Biochemist: The target is a thioredoxin fold domain-containing protein from Flavobacteriaceae: MSTSRLWKIVISLCVLCALSFAPHKDLDSKYTLILFEGSDWCMNCIRFEKNVLSSTYVKYFFSQEDIEVERIDFPQKKKLKQEIKDYNAKVAEEYDFKGIFPTILLINNSTDKVITLEYHDQSPADFVSQIKSNLSK

The starting binder is a nanobody: QLQLVESGGGLVQAGGSLRLSCTASGRTLTSGWFRQGPGKEREFVALIRNSISFTYYADSVKGRFTISRDNAKNTLYLQMNSLKSEDTAVYYCAATSGWTIFAERFQYWGKGTRVTVSS

In silico complex, binder last:
């Protein structure tokens, strides 16, 4: 077997193993974290994205707890297609969004129970501790 | 893994109706329909979120198409009324756990069923 054939077989096997062992988005994620944000004007939202959601620690925790992040964005500088704006407004109406940015909701996808999470510039670890405390109740 | 199988496509005259079905091999949270017309990009048609009966429609189909689900059969439906030649497309069933209308966020797809609307 040539070196290039062996290499292609190894790549294929690694891809299959990664799909089998790595956390991935399942249709049955346990939780959804909905983030109502203003991505290009809301400074608290920008800091939350940069300091918490981008953290490797938080990403790992979300993968372990099967938490999928869904962003509902209300930009002021970026233009959105009207269909997207209407969809975002419909989701906001569904969750009684009050226009406070950011609004962070953790939804249990099996029970539809909604937990409001708070961001006040805490560390990634403190944000994760908030989630753990709410899930243990 | 989750499999999605569409059926019910066919040839219909303008002003007519068709009902598409999509049988899923398991539970889904967000299910929807997309379509791709000749020489066009895939576009959103409708979605339904299982847990709360949330539905949303593209403007081009609002009032003419109705999405519904039979949870006992794991089957998604698209009732298409007042069909126009512009509705001619391959219709795809898709599923995701996310809150989205963006096709690239849908993880599972059927092979599609063809709908042709003649004038």
């Amino acid at each position: 077997m040539s070196t290039s054939r062996l290499w292609k077989i190894v790549i294929s096997l690694c891809v299959l193993c990664a799909l089998s062992f790595a956390p991935h988005k399942d249709l049955d994620s346990k939780y959804t974290l909905i983030l109502f944000e203003g991505s290009d004007w809301c400074m608290n939202c920008i800091r939350f994205e940069k300091n918490v959601l981008s953290s490797t620690y938080v990403k790992y925790f979300f993968s372990q707890e099967d938490i999928e992040v869904e962003r509902i964005d209300f930009p002021q500088k970026k233009k959105l297609k009207q269909e997207i704006k209407d969809y975002n407004a419909k989701v906001a109406e569904e969750y009684d969004f009050k226009g406070i940015f950011p609004t962070i909701l953790l939804i249990n996808n099996s029970t539809d129970k909604v937990i409001t999470l708070e961001y006040h510039d805490q560390s990634p670890a403190d944000f994760v501790s908030q989630i753990k405390s709410n899930l243990s109740k | 893994q989750l499999q999605l199988v569409e059926s019910g496509g066919g040839l219909v005259q303008a002003g007519g109706s068709l009902r598409l079905s999509c049988t899923a091999s398991g539970r889904t949270l967000t299910s929807g329909w997309f379509r791709q017309g000749p020489g066009k990009e895939r576009e959103f048609v409708a979605l339904i979120r299982n847990s709360i009966s949330f539905t949303y429609y593209a403007d081009s189909v609002k009032g003419r198409f109705t999405i519904s689900r039979d949870n006992a059969k794991n089957t998604l439906y698209l009732q298409m009324n007042s069909l126009k030649s512009e509705d001619t497309a391959v219709y795809y069933c898709a599923a995701t756990s996310g809150w989205t209308i963006f096709a690239e966020r849908f993880q599972y797809w059927g092979k599609g069923t063809r709908v042709t609307v003649s004038s």

How does it sit?

Structural biologist: Every structure and binding verdict here is computed, not measured. Numbering is sequential along each chain, without an antibody scheme. The binder's Phe54, Tyr56, Ile101 and Phe102 lie along a target helix running through Glu83, Tyr87 and Tyr95. Binder Trp99 reaches between that helix and the target's strand residues Ile34 and Glu70, while binder Leu2, Arg27, Leu29 and Tyr108 meet a target loop around Leu27 and Asp28.

Biochemist: Does S51N in the binder weaken binding?

Structural biologist: No, it is predicted to strengthen it, and this design becomes the current lead. Both serine and asparagine hydrogen-bond to the target's strand residue Asp112. The longer amide may reach it more comfortably, but the contacts don't settle that.

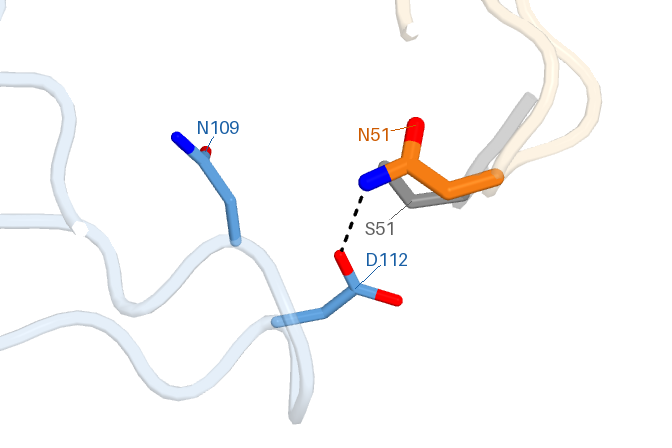
S51N beside target Asn109 and Asp112, with the old side chain gray, the new one orange and target residues blue. These views use one predicted model apiece and draw its polar contacts as dashes; a bond that most other predictions lack is treated as absent in the text.

Biochemist: How does N50S alter the way the binder recognises the target?

Structural biologist: Predicted recognition worsens, so the change is dropped. Neither Asn50 nor the smaller serine touches the target consistently, which leaves the loss unexplained.

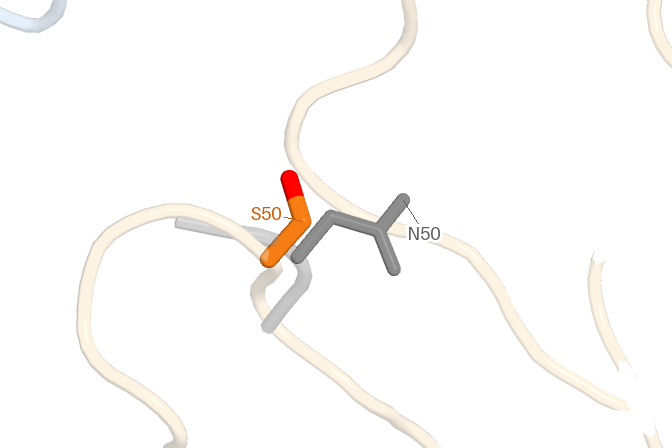
N50S, with no target residue near enough to draw.

Biochemist: Does the F54H design still hold onto the target as well as the current lead?

Structural biologist: No, it is expected to hold on far less well. Phe54 rests against Tyr87, Lys90, Val91 and Glu94 on the target helix, and with histidine the binder cannot be placed reliably. A smaller, more polar ring probably covers their nonpolar surfaces poorly.

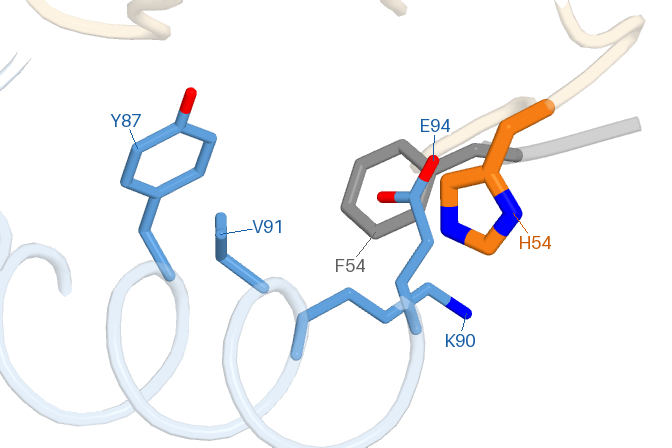
F54H with target Tyr87, Lys90, Val91 and Glu94.

Biochemist: Does W99I weaken binding?

Structural biologist: Yes, severely, in the prediction. Trp99 fits against the target's Ile34, Glu70, Val91 and Tyr95, and its backbone hydrogen-bonds to Glu70. The isoleucine design has no dependable bound arrangement, suggesting that hydrophobicity alone cannot replace the broad indole ring.

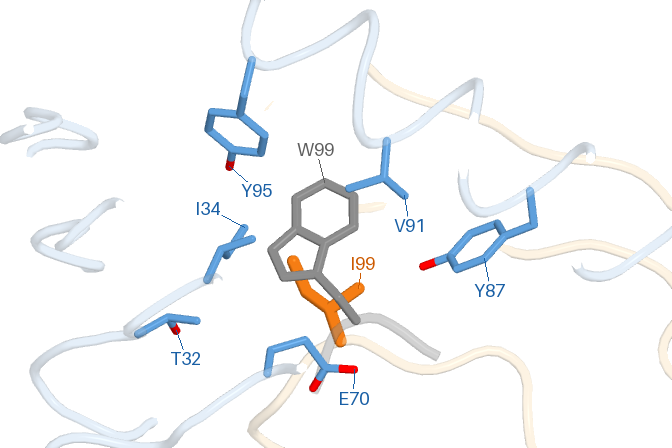
W99I laid onto the earlier pose, among target residues including Ile34, Glu70, Val91 and Tyr95.

Biochemist: What does I101N do to recognition?

Structural biologist: Modelled recognition becomes far worse. Ile101 nestles against the target's Glu83, Ile84 and Tyr87, whereas asparagine leaves the binder's position uncertain. Burying an amide there would probably cost its bonds to water with little in return.

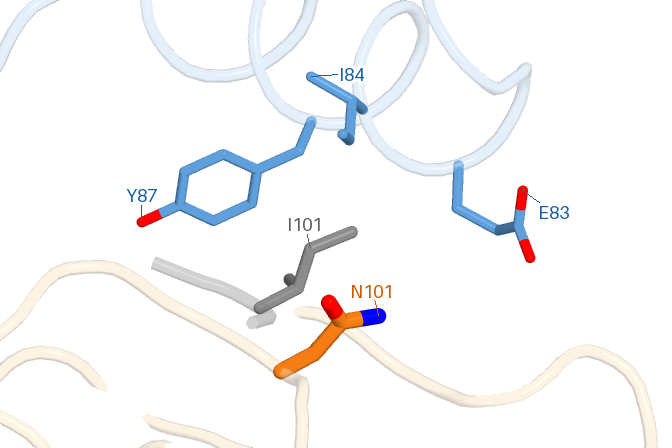
I101N beside target Glu83, Ile84 and Tyr87.

Biochemist: Does the N50W design hold on as well as before?

Structural biologist: Yes, and even better by prediction, making it the current lead. Like asparagine, Trp50 has no lasting target contact. Elsewhere, binder Arg27 gains a backbone-to-backbone hydrogen bond with target Lys25, and binder Asn51 and Ser97 settle against target Asp112 and Asp28, respectively. The bulky ring may act indirectly by adjusting the binder's loops.

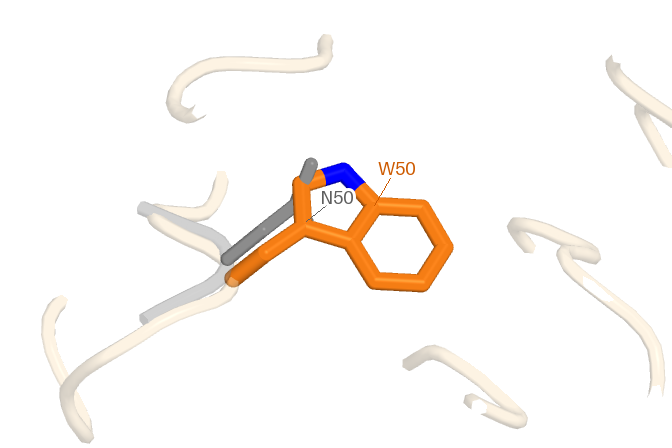
N50W with the old binder laid onto the new pose and no target residue close enough to show.

Biochemist: Does F102M weaken binding?

Structural biologist: No, computed binding strengthens, and Met102 joins the current lead. Both side chains touch target Ile84, and flexible methionine may mould to it better than a rigid ring. The gain comes despite lost hydrogen bonds from binder Arg27, Tyr56 and Ser97 to target Lys25, Glu83 and Glu68, respectively.

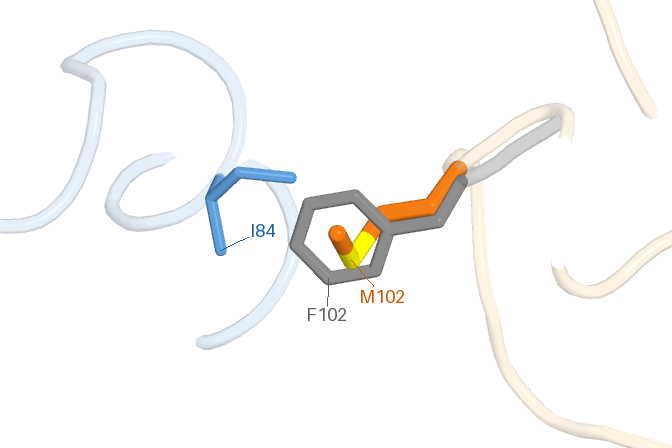
F102M next to target Ile84.

Biochemist: How does I101Y alter recognition?

Structural biologist: It worsens sharply in the prediction, so Ile101 stays. Its fit against target Glu83, Ile84 and Tyr87 gives way to an uncertain placement of the binder. Tyrosine may be too bulky where asparagine seems too polar.

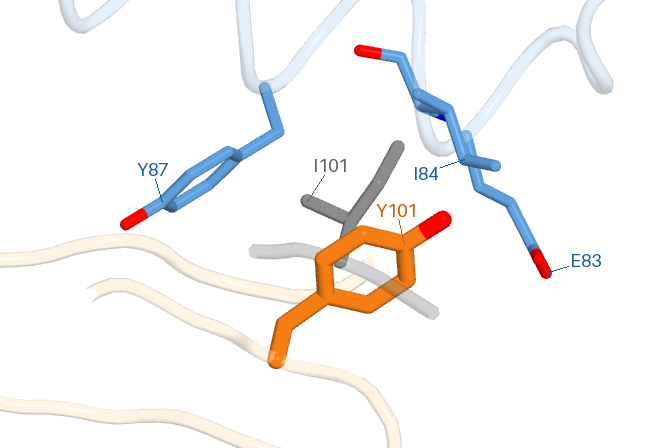
I101Y with target Glu83, Ile84 and Tyr87.

Biochemist: Does the Y56E design keep its hold?

Structural biologist: No, its predicted hold is far weaker. In the current lead, Tyr56 lies against target Asp86, Tyr87 and Lys90 and hydrogen-bonds to the Tyr87 backbone. No trustworthy pose emerges with glutamate, which removes the aromatic surface and may be repelled by the target's Glu83 and Asp86.

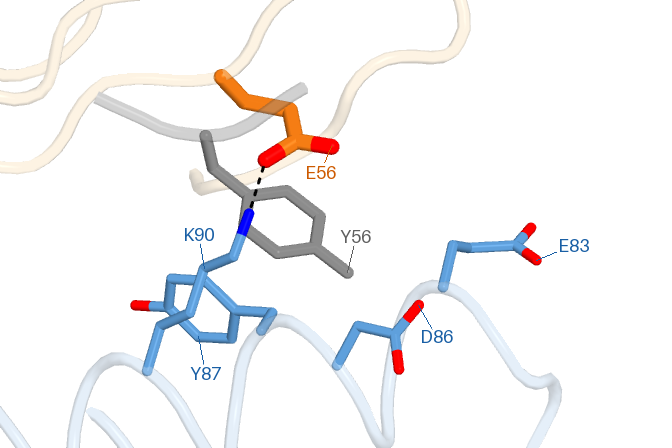
Y56E beside target Glu83, Asp86, Tyr87 and Lys90.

Biochemist: Does S31M+S53G+F106Y weaken binding?

Structural biologist: No, modelled binding strengthens, and all three changes enter the current lead. Ser53 only grazes target Glu94, Gly53 loses that touch, and positions 31 and 106 make no consistent contact before or after. Elsewhere, binder Arg49, Asn51 and Ser97 gain hydrogen bonds to the target's Thr32, Asn109 backbone and Glu68, respectively, while Ser97 leaves target Asp28. The loops may settle differently, but no single change can take the credit.

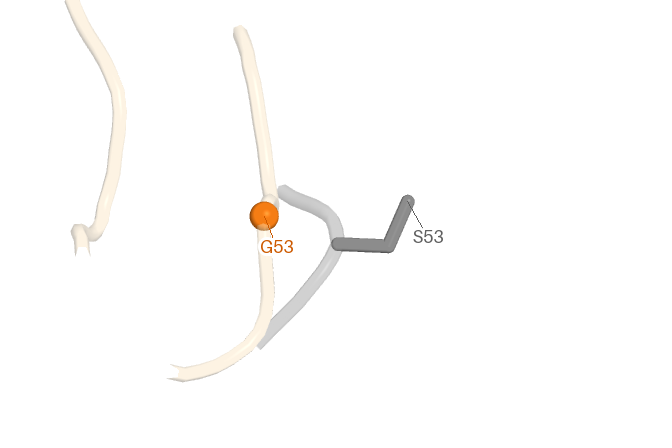
S53G with the old binder laid onto the new pose and no target residue within drawing range.

Biochemist: How does R27I affect recognition?

Structural biologist: Predicted recognition worsens, so Arg27 stays. In the current lead it leans on target Asp26 and uses its backbone to hydrogen-bond with Asp26 and Leu27. Isoleucine merely brushes target Leu27 and Asp28, perhaps because its branched shape disturbs that backbone pairing. Binder Asn51 regains its bond to target Asp112, but binder Arg49 loses its bond to target Thr32.

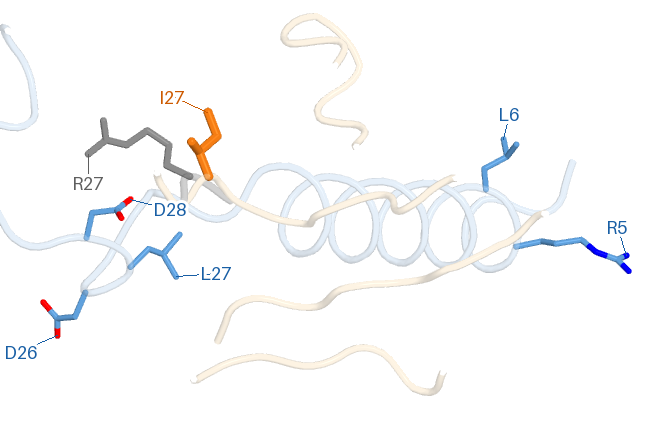
R27I among target residues including Asp26, Leu27 and Asp28.

Biochemist: Does the W99R design hold on as well as the current lead?

Structural biologist: No, it is predicted to hold far less well. Arginine keeps contact with target Ile34, Glu70 and Tyr95, even adding a salt bridge to Glu70 and a hydrogen bond to Tyr95, but loses Val91 and the backbone bond to Tyr87. The pose shifts: binder Leu29 leaves target Asp28 and Asn109, and binder Arg49 trades target Thr32 for a salt bridge with Glu94. New polar links apparently cannot replace the indole's fit.

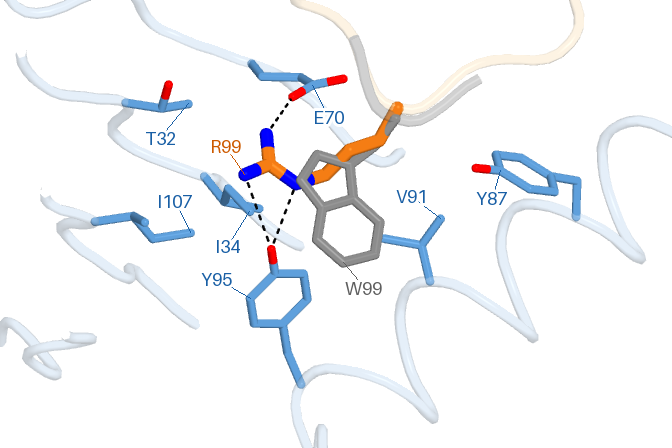
W99R among target residues including Ile34, Glu70, Tyr87, Val91 and Tyr95.

Biochemist: Does I52G+I101P+M102E weaken binding?

Structural biologist: Yes, computed binding falls steeply. Gly52 loses isoleucine's contact with target Asp112, while Pro101 still meets target Glu83, Ile84 and Tyr87, and Glu102 still meets Ile84. Binder Arg49 and Asn51 lose their hydrogen bonds, despite new packing elsewhere. Proline may strain the loop, and glutamate puts charge against a hydrophobic residue, but the effects cannot be separated.

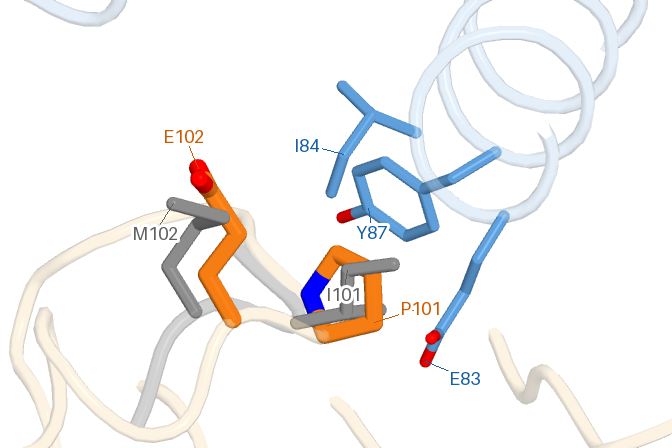
I101P+M102E beside target Glu83, Ile84 and Tyr87.

Biochemist: How does W99H alter recognition?

Structural biologist: Modelled recognition worsens. Histidine keeps target Glu70 and Val91 and hydrogen-bonds to Tyr87, but gives up Ile34 and Tyr95, so its ring seems too small to span the site. Binder Tyr108 also leaves target Leu27, and binder Arg49 and Asn51 lose their hydrogen bonds.

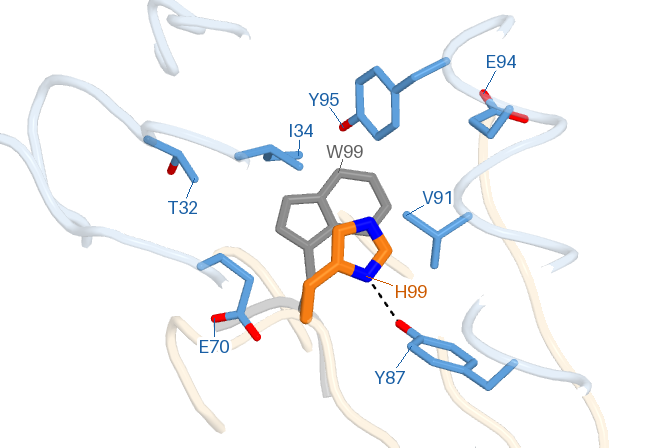
W99H among target residues including Ile34, Glu70, Tyr87, Val91 and Tyr95.

Biochemist: Does the I52R design still hold on as well?

Structural biologist: Yes, about as well by prediction, and the current lead keeps Ile52. Arginine exchanges contact with target Asp112 for packing against Glu94 and Tyr95 and a salt bridge to Glu94. The trade appears roughly even.

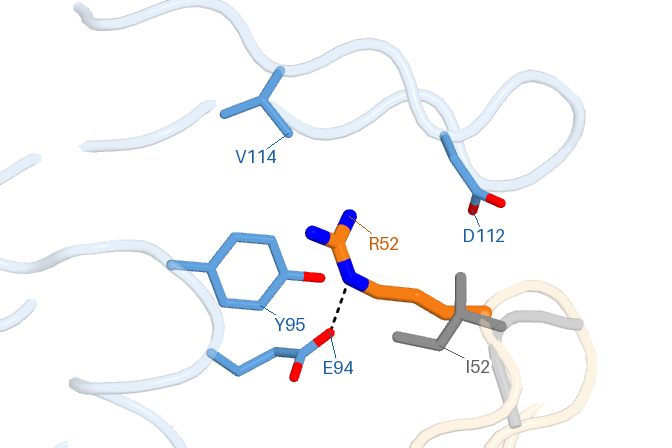
I52R with target Glu94, Tyr95, Asp112 and Val114.

Biochemist: Does T100I weaken binding?

Structural biologist: Yes, the predicted loss is large. Both residues hydrogen-bond through their backbone to target Tyr87, so the contacts don't explain it. Threonine's hydroxyl or smaller size may help the binder's loop keep its shape.

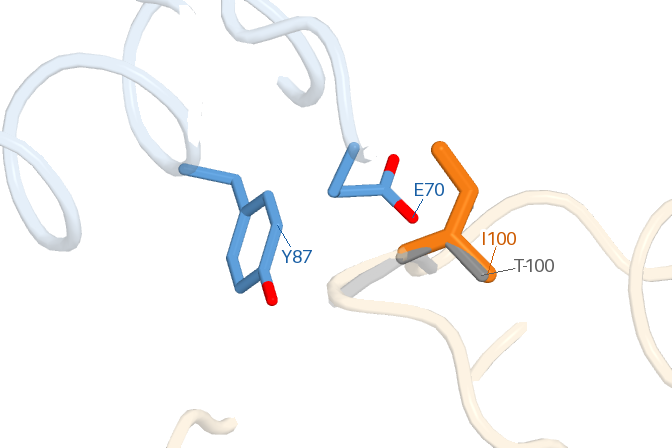
T100I beside target Glu70 and Tyr87.

Biochemist: What does G98A+W99Y+Q107D do to recognition?

Structural biologist: Computed recognition is far worse. Tyr99 keeps target Ile34, Glu70 and Tyr95 and adds a hydrogen bond to Tyr95, but loses Val91 and the backbone bond to Tyr87. Ala98 skims target Glu70, where glycine also skims Glu68, and Asp107 loses glutamine's faint touch on target Leu27. Hydrogen bonds from binder Arg49 and Ser97 disappear too. Losing tryptophan is a plausible cause, though this design doesn't isolate it.

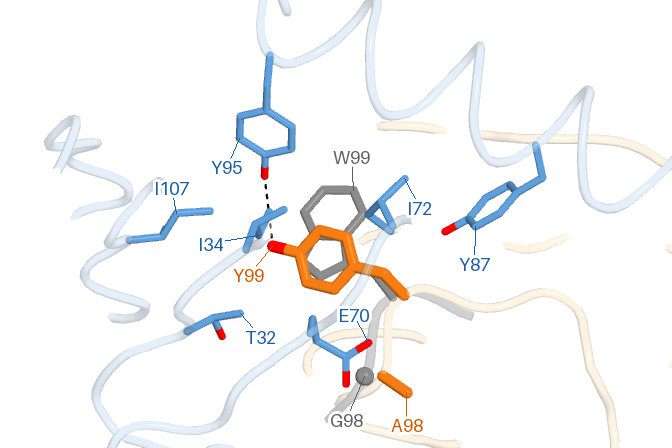
G98A+W99Y among target residues including Ile34, Glu70, Tyr87 and Tyr95.

Biochemist: Does the W99N design hold on as well as the current lead?

Structural biologist: No, its expected hold is far weaker. Asparagine touches and hydrogen-bonds to target Glu70 and Tyr87 but loses Ile34, Val91 and Tyr95, and binder Arg49 again lets go of target Thr32. A short amide probably leaves the hydrophobic site underfilled.

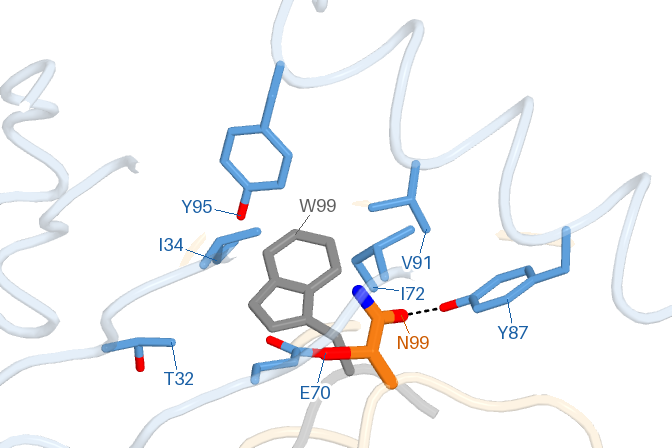
W99N among target residues including Ile34, Glu70, Tyr87, Val91 and Tyr95.

Biochemist: Which design ranks highest overall?

Structural biologist: The one carrying S31M+N50W+S51N+S53G+F102M+F106Y, which has a confidently modelled interface and is predicted to bind far better than the start. Its sequence is: QLQLVESGGGLVQAGGSLRLSCTASGRTLTMGWFRQGPGKEREFVALIRWNIGFTYYADSVKGRFTISRDNAKNTLYLQMNSLKSEDTAVYYCAATSGWTIMAERYQYWGKGTRVTVSS

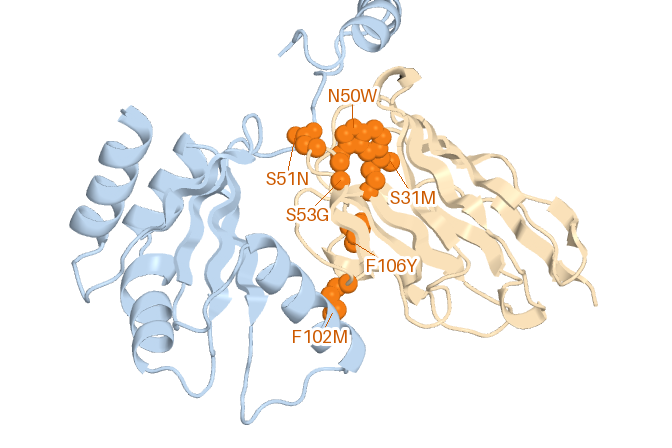
The whole final complex, with the target pale blue, the binder pale orange and side chains that differ from the start as orange spheres.

Biochemist: So what does this target want from a binder?

Structural biologist: The predictions favor well-fitted nonpolar cover for its helix and neighboring strands. On the binder, that means tryptophan at 99, aromatic Phe54 and Tyr56 along the helix, compact hydrophobic Ile101, and methionine over phenylalanine at 102. They prefer Thr100 and Arg27 to isoleucine and Asn51 to serine, while position 52 accepts isoleucine or arginine. Away from direct contact, they favor Trp50 and, as a group, Met31, Gly53 and Tyr106.

They disfavor histidine at 54, an acid at 56, asparagine or tyrosine at 101, and every replacement tried for Trp99, even those that add a salt bridge or hydrogen bond.